User: What surface does this minibinder cover on its target, a DUF1349 domain-containing protein from Mariniphaga?

Target sequence: MNPDHFYWINPPRKYELNEGILTVQTDSETDFWQRTYYEFSNSNAPAWLTKITGDFTFSVKTAFNTRNRYDQCGVLLYIDDENWVKVSIEHENEQFARLGSVVTNLGFSDWATTDIPFPVHKMNYRLSLRGQDILVENAAQSEAFRQMRIAHLHKSVQNAGVGIYACSPLDSSFEAAFSNFKMGPCAWVEH

Starting binder: SSSSSSGGQSELERLLLVASLLLDDDQFESLEAFEDYLAALIDADSDDPLAGFSPSQRRLVREARRALREEGGDMSLADYFARRRAARR

Backbone model:
Amino acid sequence: MNPDHFYWINPPRKYELNEGILTVQTDSETDFWQRTYYEFSNSNAPAWLTKITGDFTFSVKTAFNTRNRYDQCGVLLYIDDENWVKVSIEHENEQFARLGSVVTNLGFSDWATTDIPFPVHKMNYRLSLRGQDILVENAAQSEAFRQMRIAHLHKSVQNAGVGIYACSPLDSSFEAAFSNFKMGPCAWVEH
Amino acid sequence: SSSSSSGGQSELERLLLVASLLLDDDQFESLEAFEDYLAALIDADSDDPLAGFSPSQRRLVREARRALREEGGDMSLADYFARRRAARR
Repeated sequence: MNPDHFYWINPPRKYELNEGILTVQTDSETDFWQRTYYEFSNSNAPAWLTKITGDFTFSVKTAFNTRNRYDQCGVLLYIDDENWVKVSIEHENEQFARLGSVVTNLGFSDWATTDIPFPVHKMNYRLSLRGQDILVENAAQSEAFRQMRIAHLHKSVQNAGVGIYACSPLDSSFEAAFSNFKMGPCAWVEH
Repeated sequence: SSSSSSGGQSELERLLLVASLLLDDDQFESLEAFEDYLAALIDADSDDPLAGFSPSQRRLVREARRALREEGGDMSLADYFARRRAARR
């Protein structure tokens, strides 16, 4: 992975890249969400992205010390503020967190979740693009990747970026760490 | 907006996350087991536990030891983790 090919949107106040590991301290009141149910729009969360050039598979390992409701970090595929996909574990309380994905097409977010026990401090993600379709996968610890979400992006992914994001939607901050960035030919096999 | 000097952010906390990624913690059955392993490495007075570590791993442990001394006073990392676990109740 070449860090020179990555760029920030909404750069965070504090981050460090050392020996292939990126750490980000989240800024308060940051999010990615468009309209659905909560009736607000926000696209101010930090994201570190690389431009895509056709079909791909991207993967990353994440570690985090989320502590307040909605604290989250994970993968972002970003076309523009109204067209993107985010994938994360989102903190809820001392009993559980939400492993989930949000697909935002044409300004409306679609959120799918599964409750998982807290504490949870690591998750690995893999996101594949094939044409305008995505596959999201997750893997805890040494487990094999398993399917989490398939979805379609209505807006062209030409000039889209893929990478990581981290945010704290409330008055909160936590540390997220990312390693083992991999980008390569699409590994999503036809069945 | 928010204060940039949130009390939950520290160099020690950042280094502990880096450790979880660099020290290949996948072999541990739980977060607490990994925290106990880290505490043994970082609370140690010598580099004997670091035999076989790569240069990057040794630097990480030494940096974490330094951060603990600077931020935690006389507190061990084991005590730090015990306090964090208690605060979640």

Advisor: The binder's first helix lies across strands bearing the target's I21, A63, F64 and A177. Around them sit charged target residues, including E16, E19, R67 and K122. All structures and outcomes here are computed, with each effect resting on a prediction of the interface and none on measurement.

User: What does V18A do in the binder's first helix?

Advisor: The modelled interface deteriorates. Valine rests against the target's I21, whereas alanine only grazes I21 and A177. The smaller side chain probably leaves this hydrophobic spot underfilled.

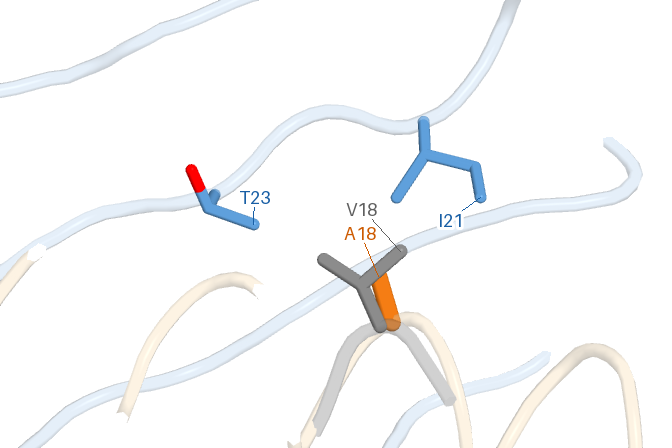
V18A near the target's I21 and T23, with the old side chain gray, the new one orange and target residues blue. Here and below, any dashes link polar atoms that lie close in one sampled model; the text counts only contacts that most of the models share.

User: And R14M, one turn earlier?

Advisor: This substitution makes the modelled interface deteriorate. Arginine lies along the target's E16, T23 and E175, forming a salt bridge with E16. Methionine touches T23, V24 and E175, and the binder shifts. New hydrogen bonds elsewhere apparently cannot make up for losing a positive charge on this acidic patch.

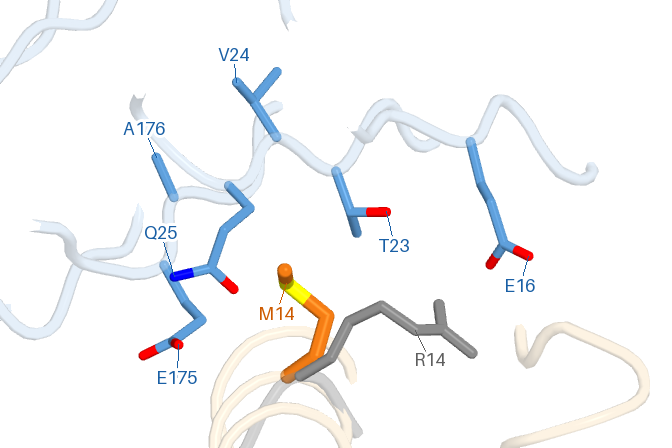
R14M with the target's E16, T23, V24, Q25, E175 and A176.

User: How about Q9A in the leading loop, with S20M in the first helix?

Advisor: The modelled interface improves, making this mutant the best design so far. Position 9 loses its contact with the target's Q25. At position 20, a backbone hydrogen bond to K122 gives way to methionine lying against the target's H121 and K122. That added packing is a plausible cause, though neither substitution is tested alone.

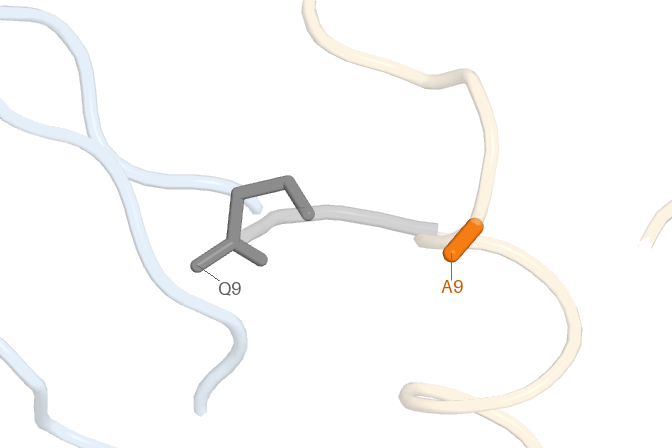
Q9A, with the old binder laid onto the new pose and no target residue close enough to draw.

User: What follows from L17S in that helix, plus D26Q in the loop after it?

Advisor: The modelled interface deteriorates sharply, and the binder has no reliable placement. L17 normally nestles against the target's A63, F64, E175 and A176, while D26 touches Q141 and S142. Small, polar serine seems ill suited to replace leucine's packing, but D26Q may contribute.

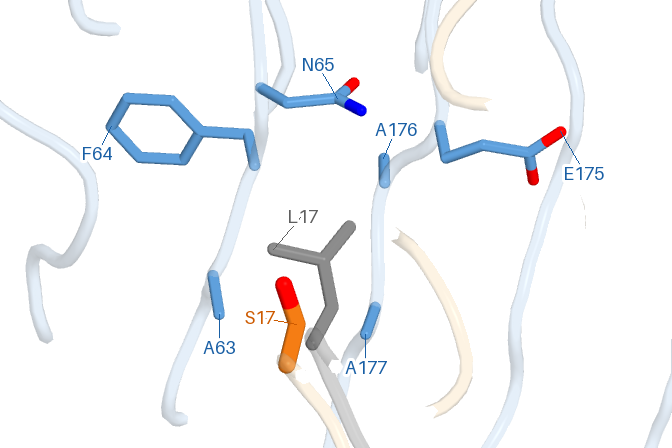
L17S laid onto the earlier design's pose, by the target's A63, F64, N65 and E175 to A177.

User: What about L21V, late in the first helix?

Advisor: The modelled interface is essentially unchanged, so leucine stays. It contacts the target's K61, A63 and A177 to S179, whereas valine touches just I21. The binder's D26 also gains a hydrogen bond to the target's S142. A smaller hydrophobic residue seems tolerable here despite the lost contacts.

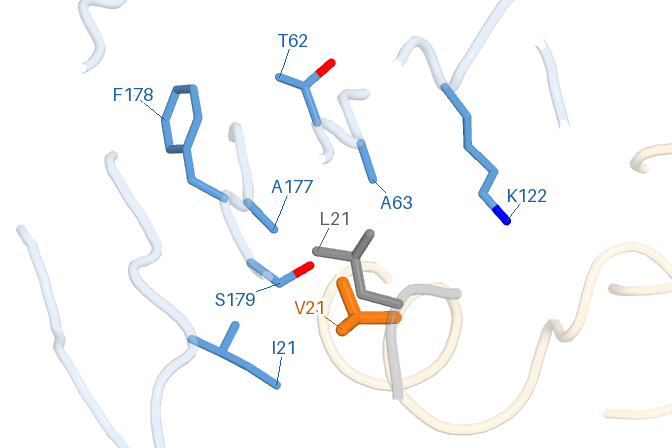
L21V among the target's I21, T62, A63, K122 and A177 to S179.

User: How does L17R fare with the loop substitution D25L?

Advisor: There is a large deterioration in the modelled interface, with no dependable pose. Arginine would bring bulk and charge to leucine's seat by the target's A63 and F64. D25, whose backbone hydrogen-bonds to the target's Q141, becomes hydrophobic. Either change could be responsible.

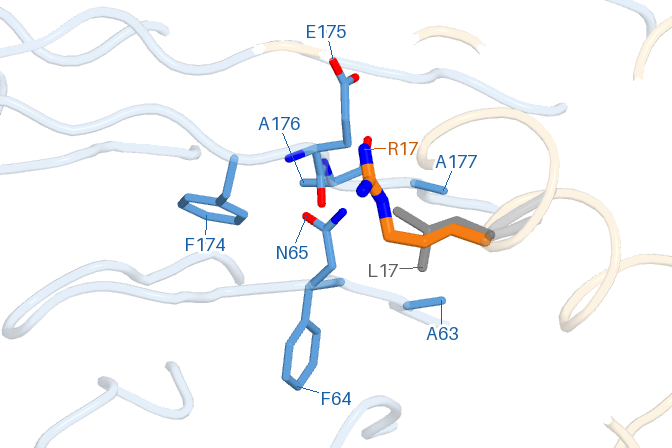
L17R laid onto the earlier design's pose, by the target's A63, F64, N65 and F174 to A177.

User: And L21H?

Advisor: The modelled interface deteriorates severely, leaving the binder's position uncertain. Histidine's rigid, polar ring probably fits poorly by the target's A63, A177 and F178, where leucine sits. Valine's tolerance suggests that aliphatic character matters more than exact size.

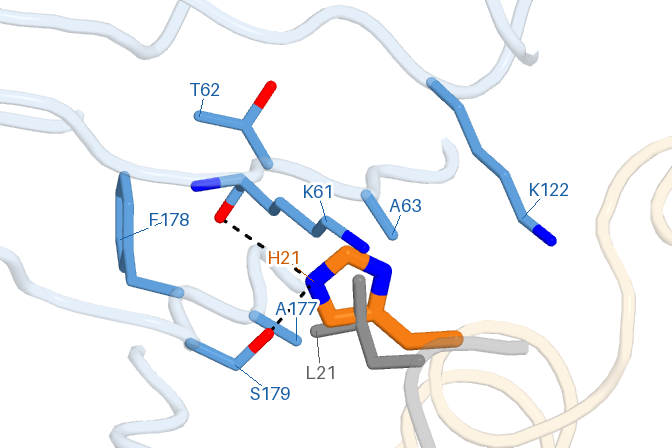
L21H with the target's K61, T62, A63, K122 and A177 to S179.

User: What does E13D do, early in the first helix?

Advisor: It causes the modelled interface to deteriorate. Both acids hydrogen-bond to the target's N65 and form a salt bridge with R67, so the local contacts do not explain it. The binder's M20 does lose touch with the target's H121. Perhaps the shorter aspartate tugs on the helix, or supports helical structure less well.

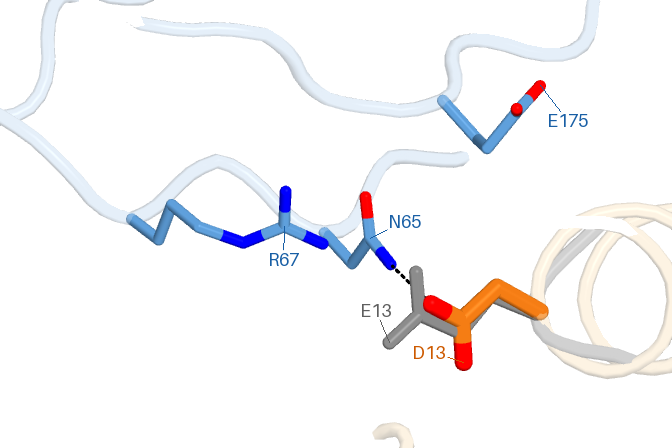
E13D beside the target's N65, R67 and E175.

User: What happens with L17V?

Advisor: The modelled interface improves, and this becomes the best design so far. Valine keeps leucine's contacts with the target's A63, F64 and E175, trades A176 for A177 and adds N65. The binder's R14 also gains contact with E175, and M20 with A63. A compact hydrophobic side chain may let the helix settle closer.

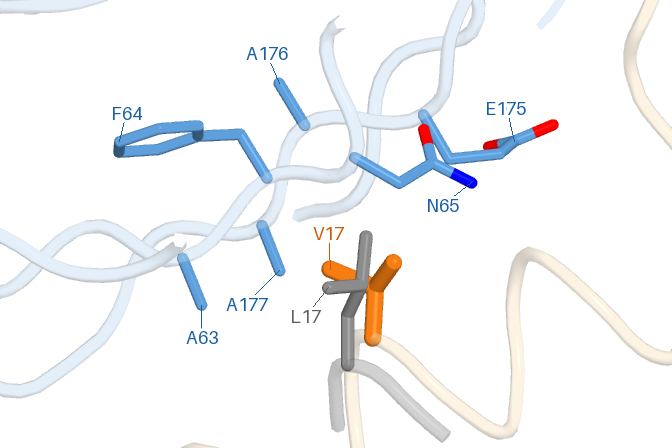
L17V with the target's A63, F64, N65 and E175 to A177.

User: And L21R together with R84M, in the fourth helix?

Advisor: The modelled interface deteriorates greatly, and no convincing pose emerges. L21 lies against the target's A63, A177 and F178, while R84 has no consistent contact. Given the histidine result, a charge at position 21 is the likelier cause, although this pair cannot establish that.

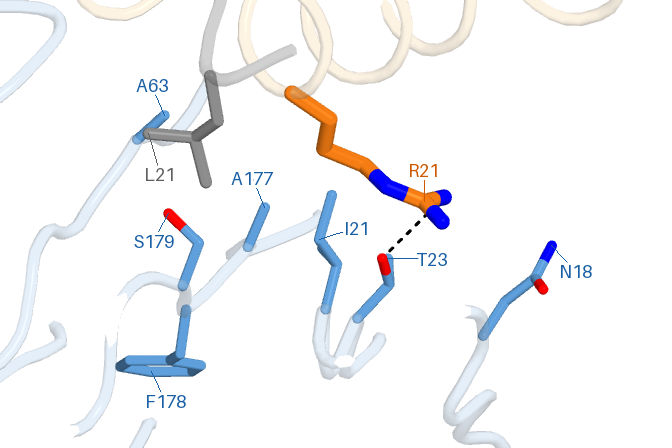
L21R near the target's N18, I21, T23, A63 and A177 to S179.

User: What about S56A, in the third helix?

Advisor: The modelled interface holds about steady, and serine stays. Alanine loses the hydrogen bond to the target's E19. That peripheral bond seems to add little, perhaps because water can replace it.

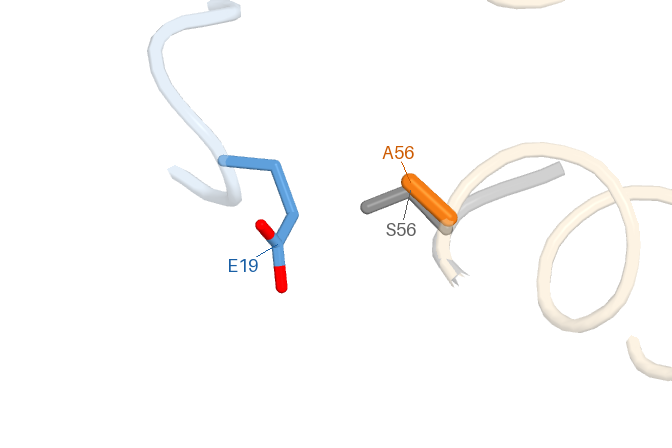
S56A beside the target's E19.

User: How do A9R and M20E fare together?

Advisor: A steep deterioration of the modelled interface follows, with no trustworthy placement. In the best design so far, A9 touches the target's Q25, and M20 covers A63, H121 and K122 while its backbone bonds to K122. Glutamate might pair with that lysine but would sacrifice hydrophobic packing, and arginine might crowd Q25. Their effects cannot be separated.

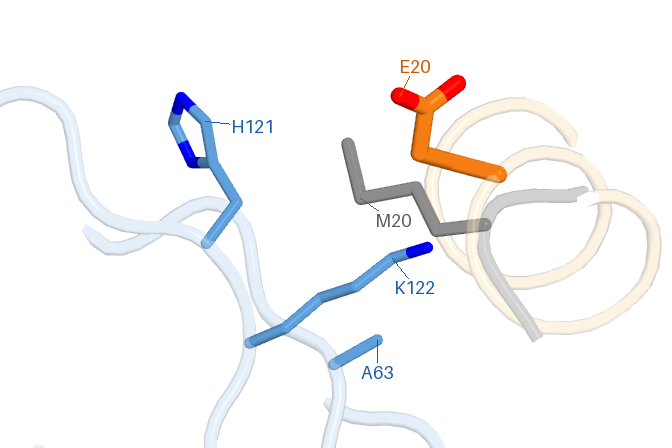
M20E with the target's A63, H121 and K122.

User: What about L22M, at the end of the first helix, with D26N?

Advisor: Here the modelled interface improves, so both carry forward in the best design so far. Methionine touches the target's I21, as leucine does. Asparagine replaces aspartate's salt bridge to K122 and hydrogen bond to S142 with hydrogen bonds to K122 and the Q141 backbone. Its amide can donate as well as accept, which may suit this loop. The binder's G8 also gains backbone bonds to the target's N65 and S173, and A9 meets S173. Neither substitution can claim the gain alone.

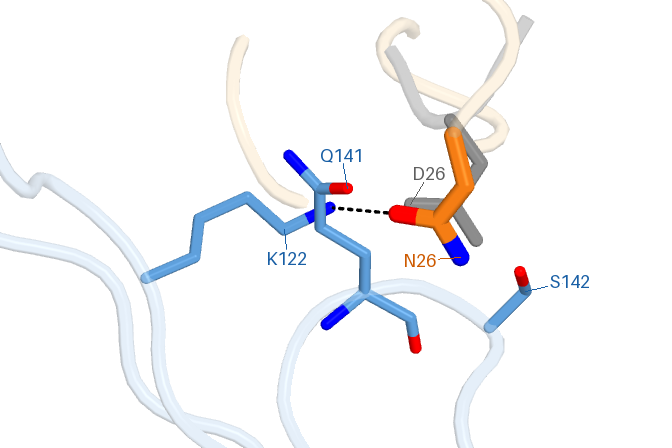
D26N with the target's K122, Q141 and S142.

User: And E63R, in the binder's third helix?

Advisor: Little changes in the modelled interface, so glutamate stays. It has no lasting target contact, while arginine forms a salt bridge with the target's E16. However, the binder's G8 loses its backbone bonds and A9 leaves the target's Q25, possibly cancelling any benefit.

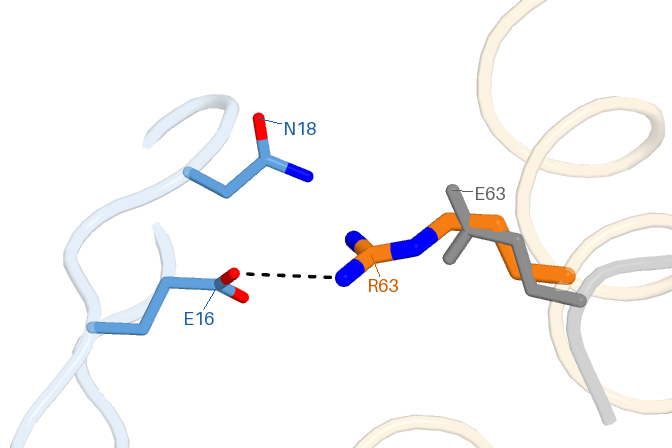
E63R near the target's E16 and N18.

User: What does D25S do?

Advisor: The modelled interface deteriorates drastically, and the pose becomes unreliable. D25 makes no steady target contact in the best design so far, so contacts offer no explanation. Aspartate may help shape the binder's own loop, which would also fit the result for the mutant containing D25L.

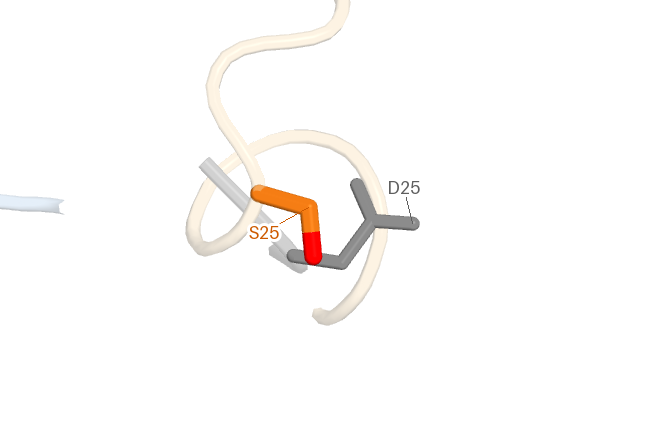
D25S laid onto the earlier design's pose, with no target residue close enough to draw.

User: And N26D combined with S56A?

Advisor: With this pair, the modelled interface deteriorates. Aspartate regains the salt bridge to the target's K122 but loses the bond to the Q141 backbone, and A56 only brushes E19. The binder's G8 and A9 also lose their contacts with the target's S173, and G8 its bond to N65. Since S56A alone is neutral in an earlier design, N26D is the likelier cause.

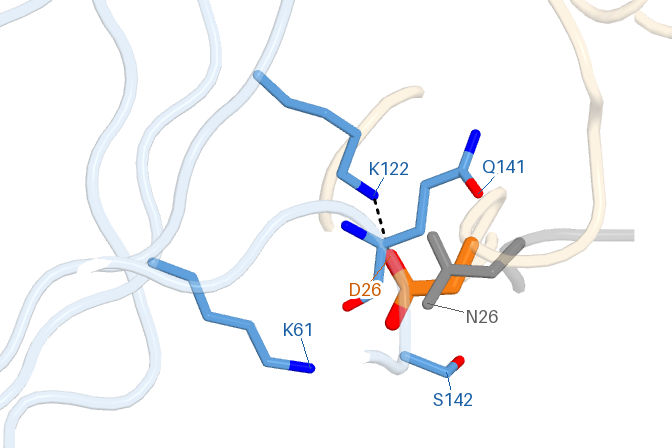
N26D with the target's K61, K122, Q141 and S142.

User: Which design is best overall?

Advisor: The one carrying Q9A, L17V, S20M, L22M and D26N. Its modelled interface is confidently predicted and greatly improved over the start.

Final binder: SSSSSSGGASELERLLVVAMLMLDDNQFESLEAFEDYLAALIDADSDDPLAGFSPSQRRLVREARRALREEGGDMSLADYFARRRAARR

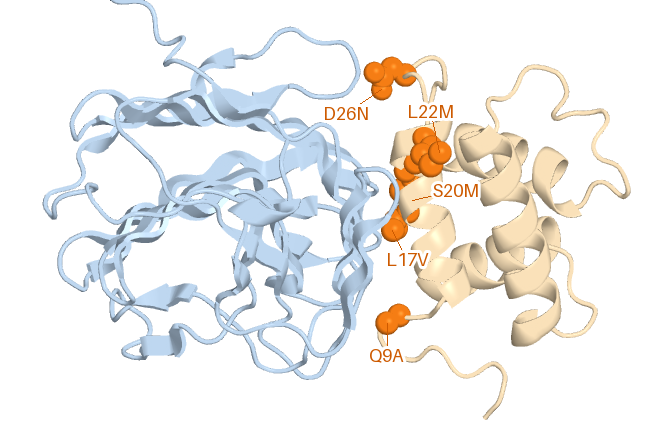
The whole final complex, with the target pale blue, the binder pale orange and side chains that differ from the start as orange spheres.

User: So what does this target want from a binder?

Advisor: The predictions favor a hydrophobic helix face: compact V17 by the target's F64 and A177, V18 against I21, and leucine or valine at binder position 21. M20, lying over the target's H121 and K122, also appears useful, though it is never tested alone.

Around that face, they favor the binder's R14 paired with the target's E16, and its E13 paired with R67. In the following loop, they favor keeping D25 and probably a neutral amide at 26 to bond with the target's Q141 backbone. The third-helix changes at 56 and 63 make little difference on their own.

The predictions argue against shortening binder residues 13 or 18, removing the charge at 14, replacing D25 or putting histidine at 21. Polar or charged replacements at 17 and 20, and arginine at 21, also look unfavorable, although that evidence comes only from paired substitutions.